The target was a DUF3775 domain-containing protein from Burkholderia.

Target sequence: MTNRARDAAGIIEFLMDRLDFKQLAEEDLDFLLCANEQAVLEARNLSEVVSGIGCLISRDQASEGAKSGALWDDDVPVLLWSIASQIGIIGKLAYIGGEVDYELRRRAEARIPTKESRHG

Starting minibinder sequence: SQALAVLLIQILIAHGLARQLVYNPRIRDALSPEDQARARDLFARLGRYKDDFIEGPPTDPEEQEAIYATFRELAGVRARARERVREAERAQ

Predicted structure:
Amino acid sequence: MTNRARDAAGIIEFLMDRLDFKQLAEEDLDFLLCANEQAVLEARNLSEVVSGIGCLISRDQASEGAKSGALWDDDVPVLLWSIASQIGIIGKLAYIGGEVDYELRRRAEARIPTKESRHG
Amino acid sequence: SQALAVLLIQILIAHGLARQLVYNPRIRDALSPEDQARARDLFARLGRYKDDFIEGPPTDPEEQEAIYATFRELAGVRARARERVREAERAQ
């Protein structure tokens, strides 16, 4: 009834256009690295769910009996939209993790003077 | 402001990580009973912070600090969970 786009993927997408990772405090960047771990966990979970749905469909196609118990035709579009939304969330988490990792690496390299280096 | 945007994203990530502590059997079953209870409480609190933020960002510094304290509690539970999972895998 409400509004998966409002909850997660839409909120993250809206906010991503407004973030400048170079301006964030290092402790905020350290926390946001958790987006990488969350993306992996969500992808694994989605893979298991999709595999389970495939198994149910396969059993129904092989069975002469009750085909209608697990999945109604009307449920398929809603399920696919839900899967697409989850893939979007995973992609955005991976993007955040990559940007944060790049910025943390940039800051760490700046602390270690090079031959072009700072005097200090 | 960018600080509130970051806080909302942090709440969303923390809520998902807490969900794993509560519902992922590989992680959940490695937790002590006390940390299982902490994980359930953290999941519920982070869900409420998420829902409340959507209705109105937390501009009160005390409320913001409570959210950050919640993140630190979550980090503690997650760190202990990692150690227990690592120990269990090394023992086989």

Every structure, gain, loss and neutral effect described here was estimated by computation rather than measured.

The first candidate made the swaps Q2->E and A5->E in helix 1 of the binder. Neither old residue had assignable contacts, because the starting design could not be placed reliably on the target. The pair was predicted to be damaging. Placement remained uncertain with the glutamates, so no contact explained the loss.

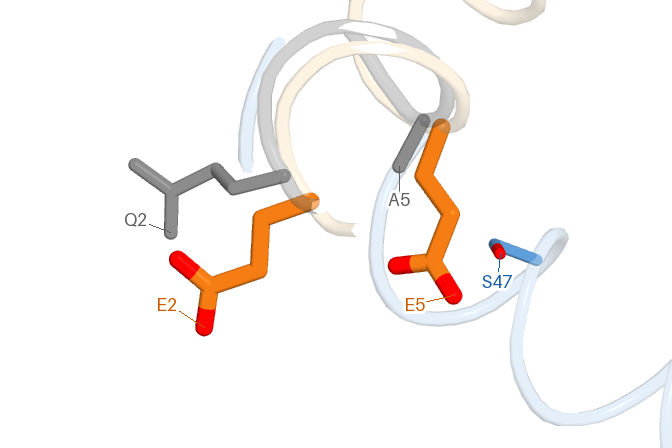
Q2->E and A5->E near target S47, with the old binder overlaid on the new pose; close-ups show old side chains in gray, new ones in orange and target residues in blue. In every panel, a dashed line is a polar contact in that particular model; a bond that most other predictions lack is treated as absent in the text.

Again from the start, A14->L and Q20->M replaced two helix 1 residues whose partners were unknown. The result was a predicted loss. The added hydrophobic side chains produced no dependable binding mode to interpret, and the starting design remained the current lead.

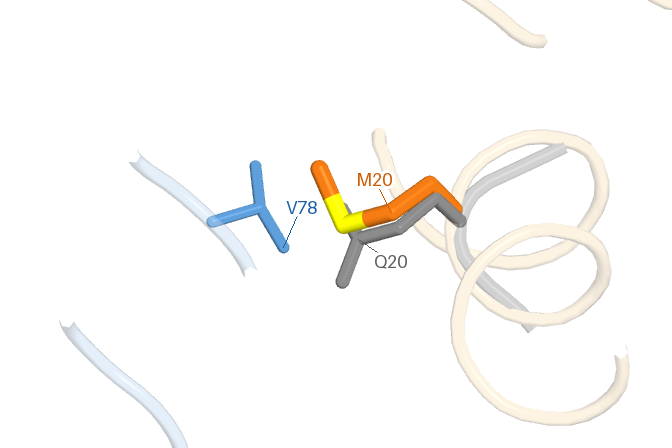
Q20->M near target V78, with the old binder overlaid on the new pose.

Q2->R and V6->L also changed helix 1 positions with no established contacts. They were predicted to be tolerated, without benefit, and were not kept. R2 grazed target R18 and L19, while L6 rested against target L24, D28 and L32. Visible contacts alone were evidently not enough to improve a design.

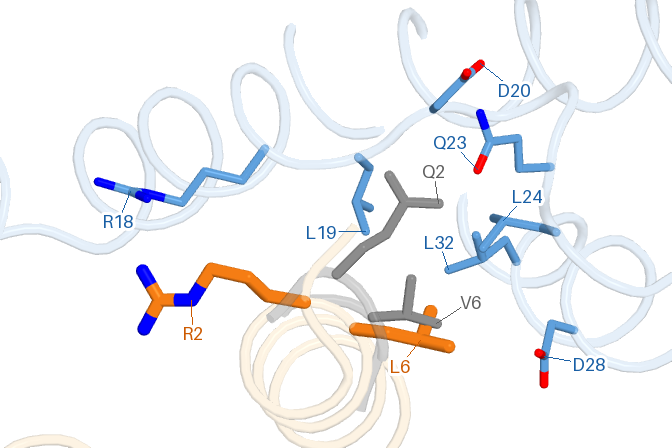
Q2->R and V6->L with target R18, L19, D20, Q23, L24, D28 and L32.

The next candidate combined Q10->R in helix 1 with L74->W in helix 4, where the old contacts were likewise undefined. It was predicted to stabilize the complex greatly and became the current lead. R10 formed a salt bridge with target D28 and lay against F31, while W74 packed against target F31 and C34. A charge pair beside an aromatic contact plausibly anchored both helices, though the credit could not be divided between the swaps.

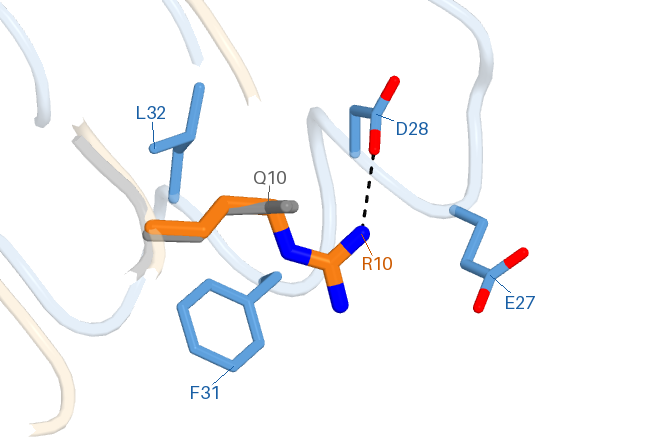
Q10->R with target E27, D28, F31 and L32.

G16->L and L17->I followed in helix 1. The glycine had skimmed target Q38 and E42, and the leucine had packed against target E37 and Q38. This was a predicted gain, and both swaps were carried forward. L16 reached target L93, and I17 met target C34 and Q38. Elsewhere, binder R82 gained a salt bridge to target E37, while binder I13 lost target C34 and A35. Replacing glycine may have both steadied the helix and added hydrophobic contact.

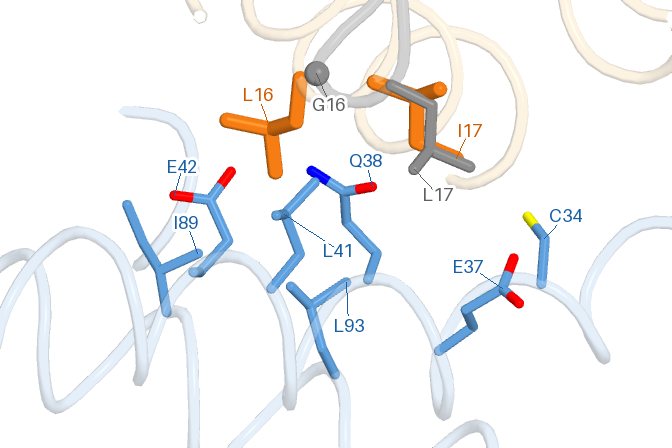
G16->L and L17->I with target C34, E37, Q38, L41, E42, I89 and L93.

R10->A replaced the helix 1 arginine that paired with target D28 and leaned on F31. It was predicted to destabilize the complex severely, and the binder could no longer be positioned with confidence. Alanine has neither the charge nor the reach of arginine, so this single swap supported the role of R10 as an anchor.

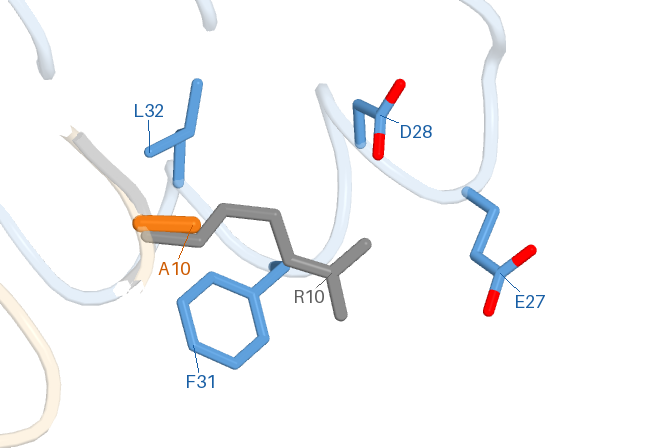
R10->A overlaid on the earlier design's pose, with target E27, D28, F31 and L32.

Another candidate paired I17->L with R78->L in helix 4. I17 had contacted target C34 and Q38, while R78 had touched C34 and formed a salt bridge with target E37. The predicted loss was large. L17 kept both partners and added a backbone hydrogen bond with Q38, but L78 only brushed C34. The missing salt bridge seemed the likelier cause, and new packing by binder I13 and L16 did not compensate.

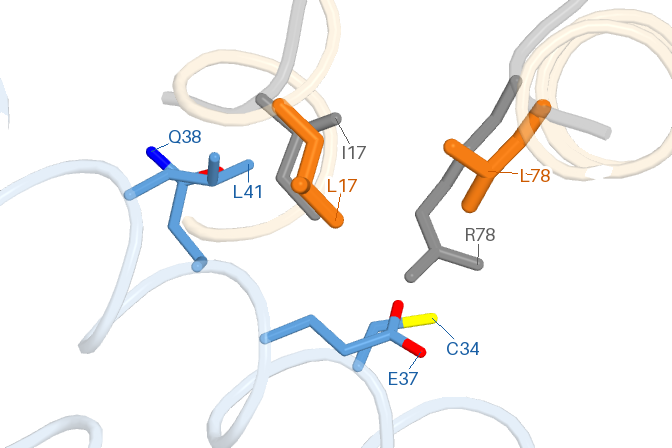
I17->L and R78->L with target C34, E37, Q38 and L41.

I9->L altered a helix 1 residue that sat against target L15 and L19. The swap was predicted to be advantageous and entered the current lead. L9 retained those partners and also reached target I12, L32 and I96. Binder Q2 gained a hydrogen bond to the backbone of target R18, and binder A5 and I13 met target L19 and I96, respectively. Leucine branches farther from the backbone than isoleucine, which probably suited the shape of this hydrophobic patch.

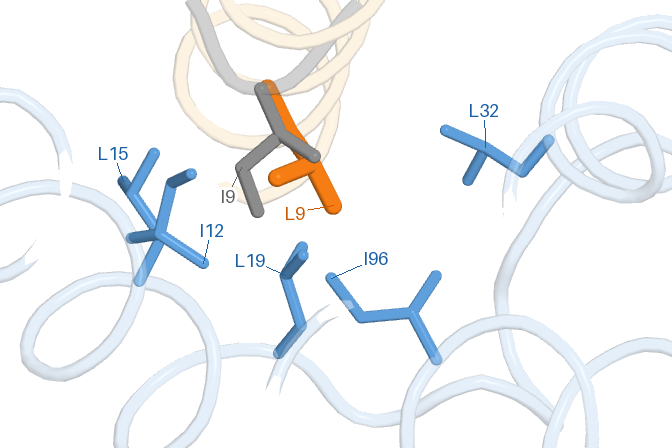
I9->L with target I12, L15, L19, L32 and I96.

I17->A and Q20->N shortened two helix 1 side chains. I17 had rested on target C34 and Q38, while Q20 had touched target L41 and hydrogen-bonded to E42 and N45. The prediction was essentially neutral, so the current lead stood. A17 made only glancing contact with Q38, but N20 preserved all of the glutamine's interactions. Bulk at position 17 appeared dispensable, at least in this pairing.

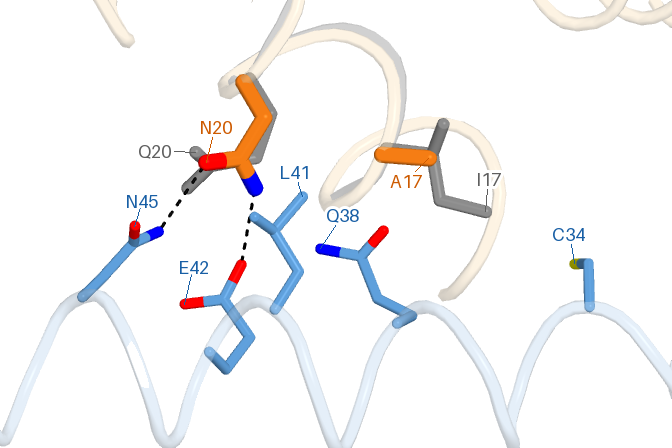
I17->A and Q20->N with target C34, Q38, L41, E42 and N45.

L9->W was then combined with the loop swap N24->L. L9 had nestled among target I12, L15, L19, L32 and I96, whereas N24 had lightly touched target L41 and N45. The candidate was predicted to be highly damaging and had no reliable placement. Tryptophan was probably too large for the space that leucine filled, although the loop swap could have contributed.

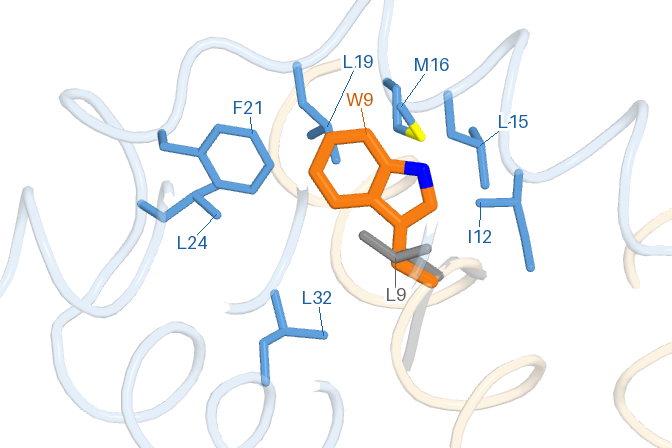
L9->W overlaid on the earlier design's pose, with target I12, L15, M16, L19, F21, L24 and L32.

L16->G and W74->L restored two starting residues. In the current lead, L16 only skirted target I12, Q38, I89 and L93, while W74 lay against target F31 and C34. A large predicted loss followed. G16 made a backbone hydrogen bond with Q38, but L74 held no lasting contact, and binder R10, I13 and I17 each lost a packing partner. The smaller residue at 74 probably could not span the gap, and glycine may also have loosened helix 1.

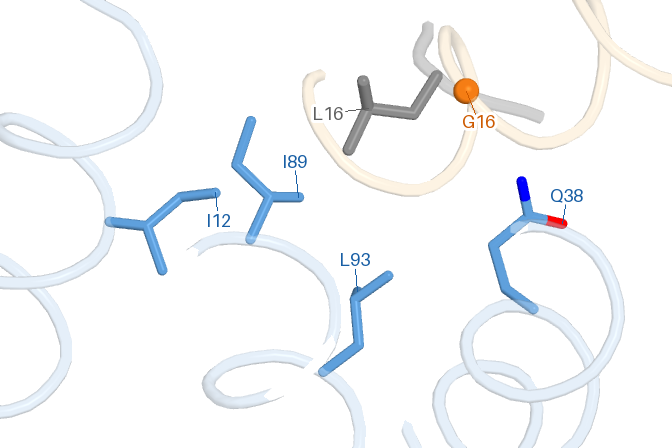
L16->G with target I12, Q38, I89 and L93.

R78->M changed only the helix 4 arginine that touched target C34 and paired with E37. It was predicted to destabilize the complex sharply. M78 found no consistent partner on the target. Methionine is long and flexible but uncharged, so this result, like the earlier one involving leucine, suggested that the position needed its positive charge.

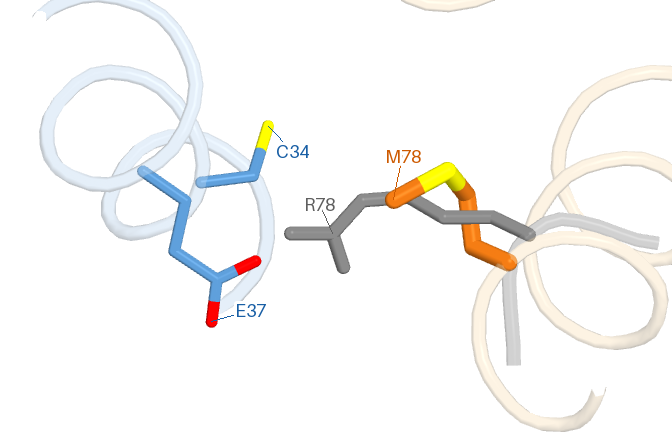
R78->M with target C34 and E37.

I17->L was next paired with W74->L. Both old residues had touched target C34, with I17 also on target Q38 and W74 on target F31. The pair was predicted to be very damaging. L17 kept its partners and added F31, but L74 was disengaged, and binder F71 and R82 lost their packing against target F31 and E37, respectively. The tryptophan's broad ring may have helped seat helix 4 as a whole.

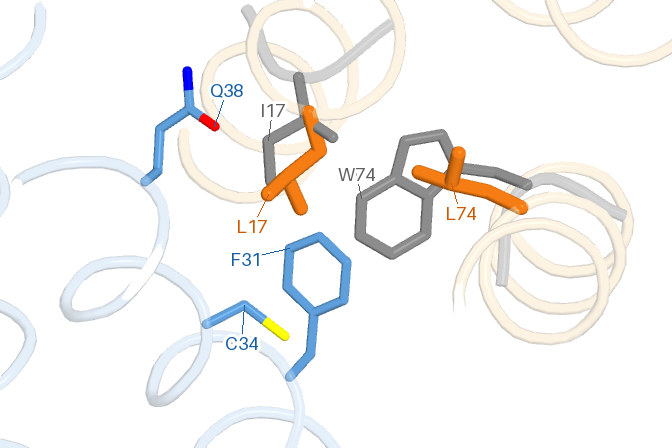
I17->L and W74->L with target F31, C34 and Q38.

V6->D replaced a helix 1 valine that rested on target L24 and D28. The predicted loss was large, and no trustworthy arrangement of the complex remained. Aspartate would have placed a negative charge beside the acidic D28 and the nonpolar L24, probably causing repulsion as well as a cost for shedding water.

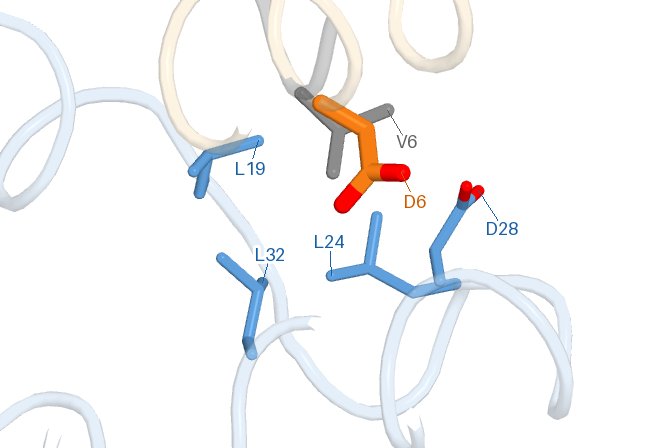
V6->D overlaid on the earlier design's pose, with target L19, L24, D28 and L32.

V6->I and R10->I changed neighboring turns of helix 1. V6 had contacted target L24 and D28, while R10 had bridged to D28 and lain along target F31 and L32. Together they were predicted to destabilize the complex greatly, and the binder's position became uncertain. Given the alanine result, losing R10 could have been sufficient, so the effect of isoleucine at position 6 remained unknown.

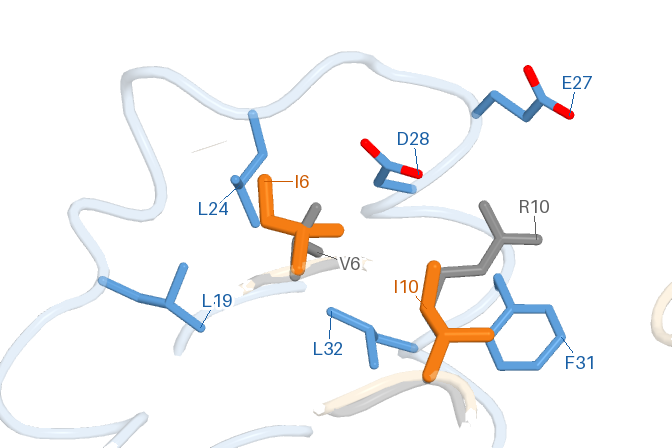
V6->I and R10->I overlaid on the earlier design's pose, with target L19, L24, E27, D28, F31 and L32.

I17->L was then made alone, at the helix 1 site facing target C34 and Q38. It was predicted to be tolerated, and the current lead was unchanged. L17 added contact with target E37, and binder I13 and A14 gained packing, but binder R82 lost its salt bridge to E37. These effects may have offset each other. The neutral result pointed to R78->L and W74->L as the main causes of the losses when each accompanied this swap.

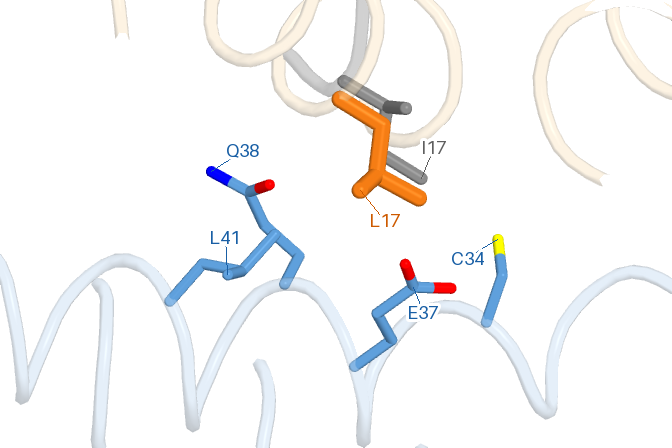
I17->L with target C34, E37, Q38 and L41.

Another helix 1 candidate carried L9->I and I13->K. L9 had contacted target I12, L15, L19, L32 and I96, and I13 had sat against target L93 and I96. The outcome was a steep predicted loss, with no dependable binding mode. Isoleucine had already fared worse than leucine at position 9, and lysine probably added the penalty of burying a charge against nonpolar side chains.

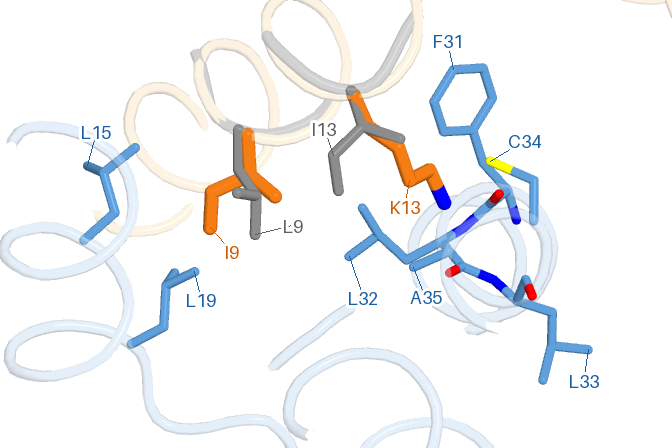
L9->I and I13->K overlaid on the earlier design's pose, with target L15, L19 and F31 through A35.

V6->H came with R26->Y in helix 2. The valine had packed against target L24 and D28, and the arginine had formed a salt bridge with target E48. This candidate was predicted to be strongly damaging. H6 kept the valine's partners, and Y26 touched E48 without a charge pair. Binder L9, R10 and I13 lost contact with target I96, L32 and L93, respectively. The lost bridge, a shift of helix 1 by the bulkier histidine, or both could have been responsible.

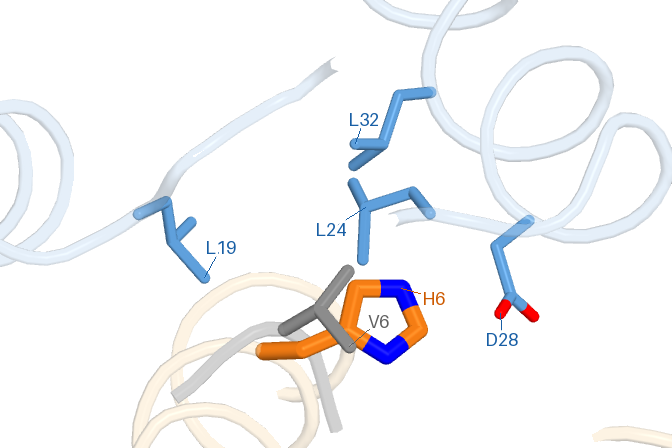
V6->H with target L19, L24, D28 and L32.

I17->L was also combined with Q36->R in helix 3. I17 had lain against target C34 and Q38, whereas Q36 had no persistent target partner. Little change was predicted, and neither swap was kept. L17 again touched target C34, E37 and Q38, and R36 stayed unengaged. An added charge apparently offered nothing without a partner to meet it.

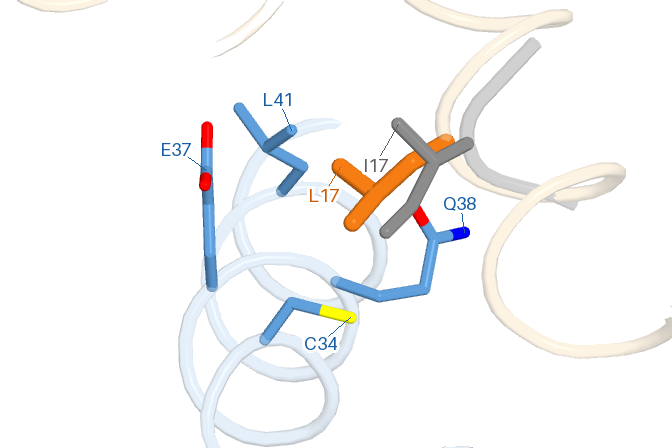
I17->L with target C34, E37, Q38 and L41.

The best design overall was the candidate that added I9->L to Q10->R, L74->W, G16->L and L17->I. It represented a large predicted gain over the start and had a confidently modelled interface.

Its sequence: SQALAVLLLRILIAHLIARQLVYNPRIRDALSPEDQARARDLFARLGRYKDDFIEGPPTDPEEQEAIYATFREWAGVRARARERVREAERAQ

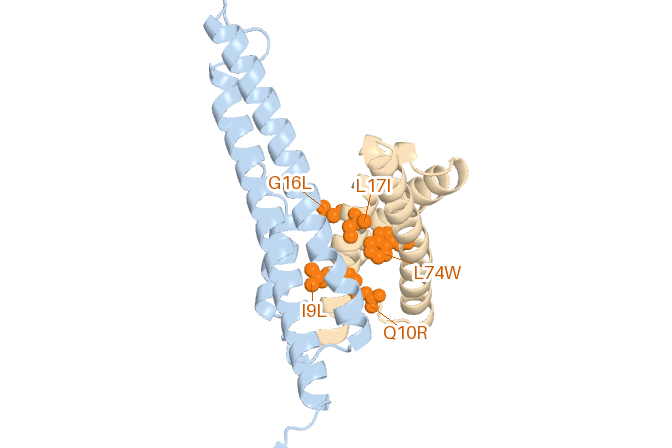
The whole final complex, with the target in pale blue, the binder in pale orange and side chains that differ from the start as orange spheres.

The predictions favored a binder that laid helix 1 along the target's hydrophobic surface with side chains of well-matched size. Leucine was the best residue tried at position 9, facing target I12, L15, L19, L32 and I96. It was flanked by a compact valine at 6 and a nonpolar isoleucine at 13. From helix 4, the large aromatic W74 covered target F31 and C34, a job leucine did not do.

They also favored arginines opposite the target's acidic residues. The evidence was clearest for binder R10 against target D28 and binder R78 against target E37, each tested by a single swap. Binder R26 against target E48, and leucine rather than glycine at binder position 16, had support only from paired swaps. Position 17 was permissive, and either glutamine or asparagine at 20 maintained the hydrogen bonds to target E42 and N45.

The changes to avoid, by these predictions, were uncharged replacements for R10 or R78, shrinking W74 to leucine and an acidic residue at position 6. Less certainly, the predictions also argued against a bulky ring at 6 or 9 and a charge at 13.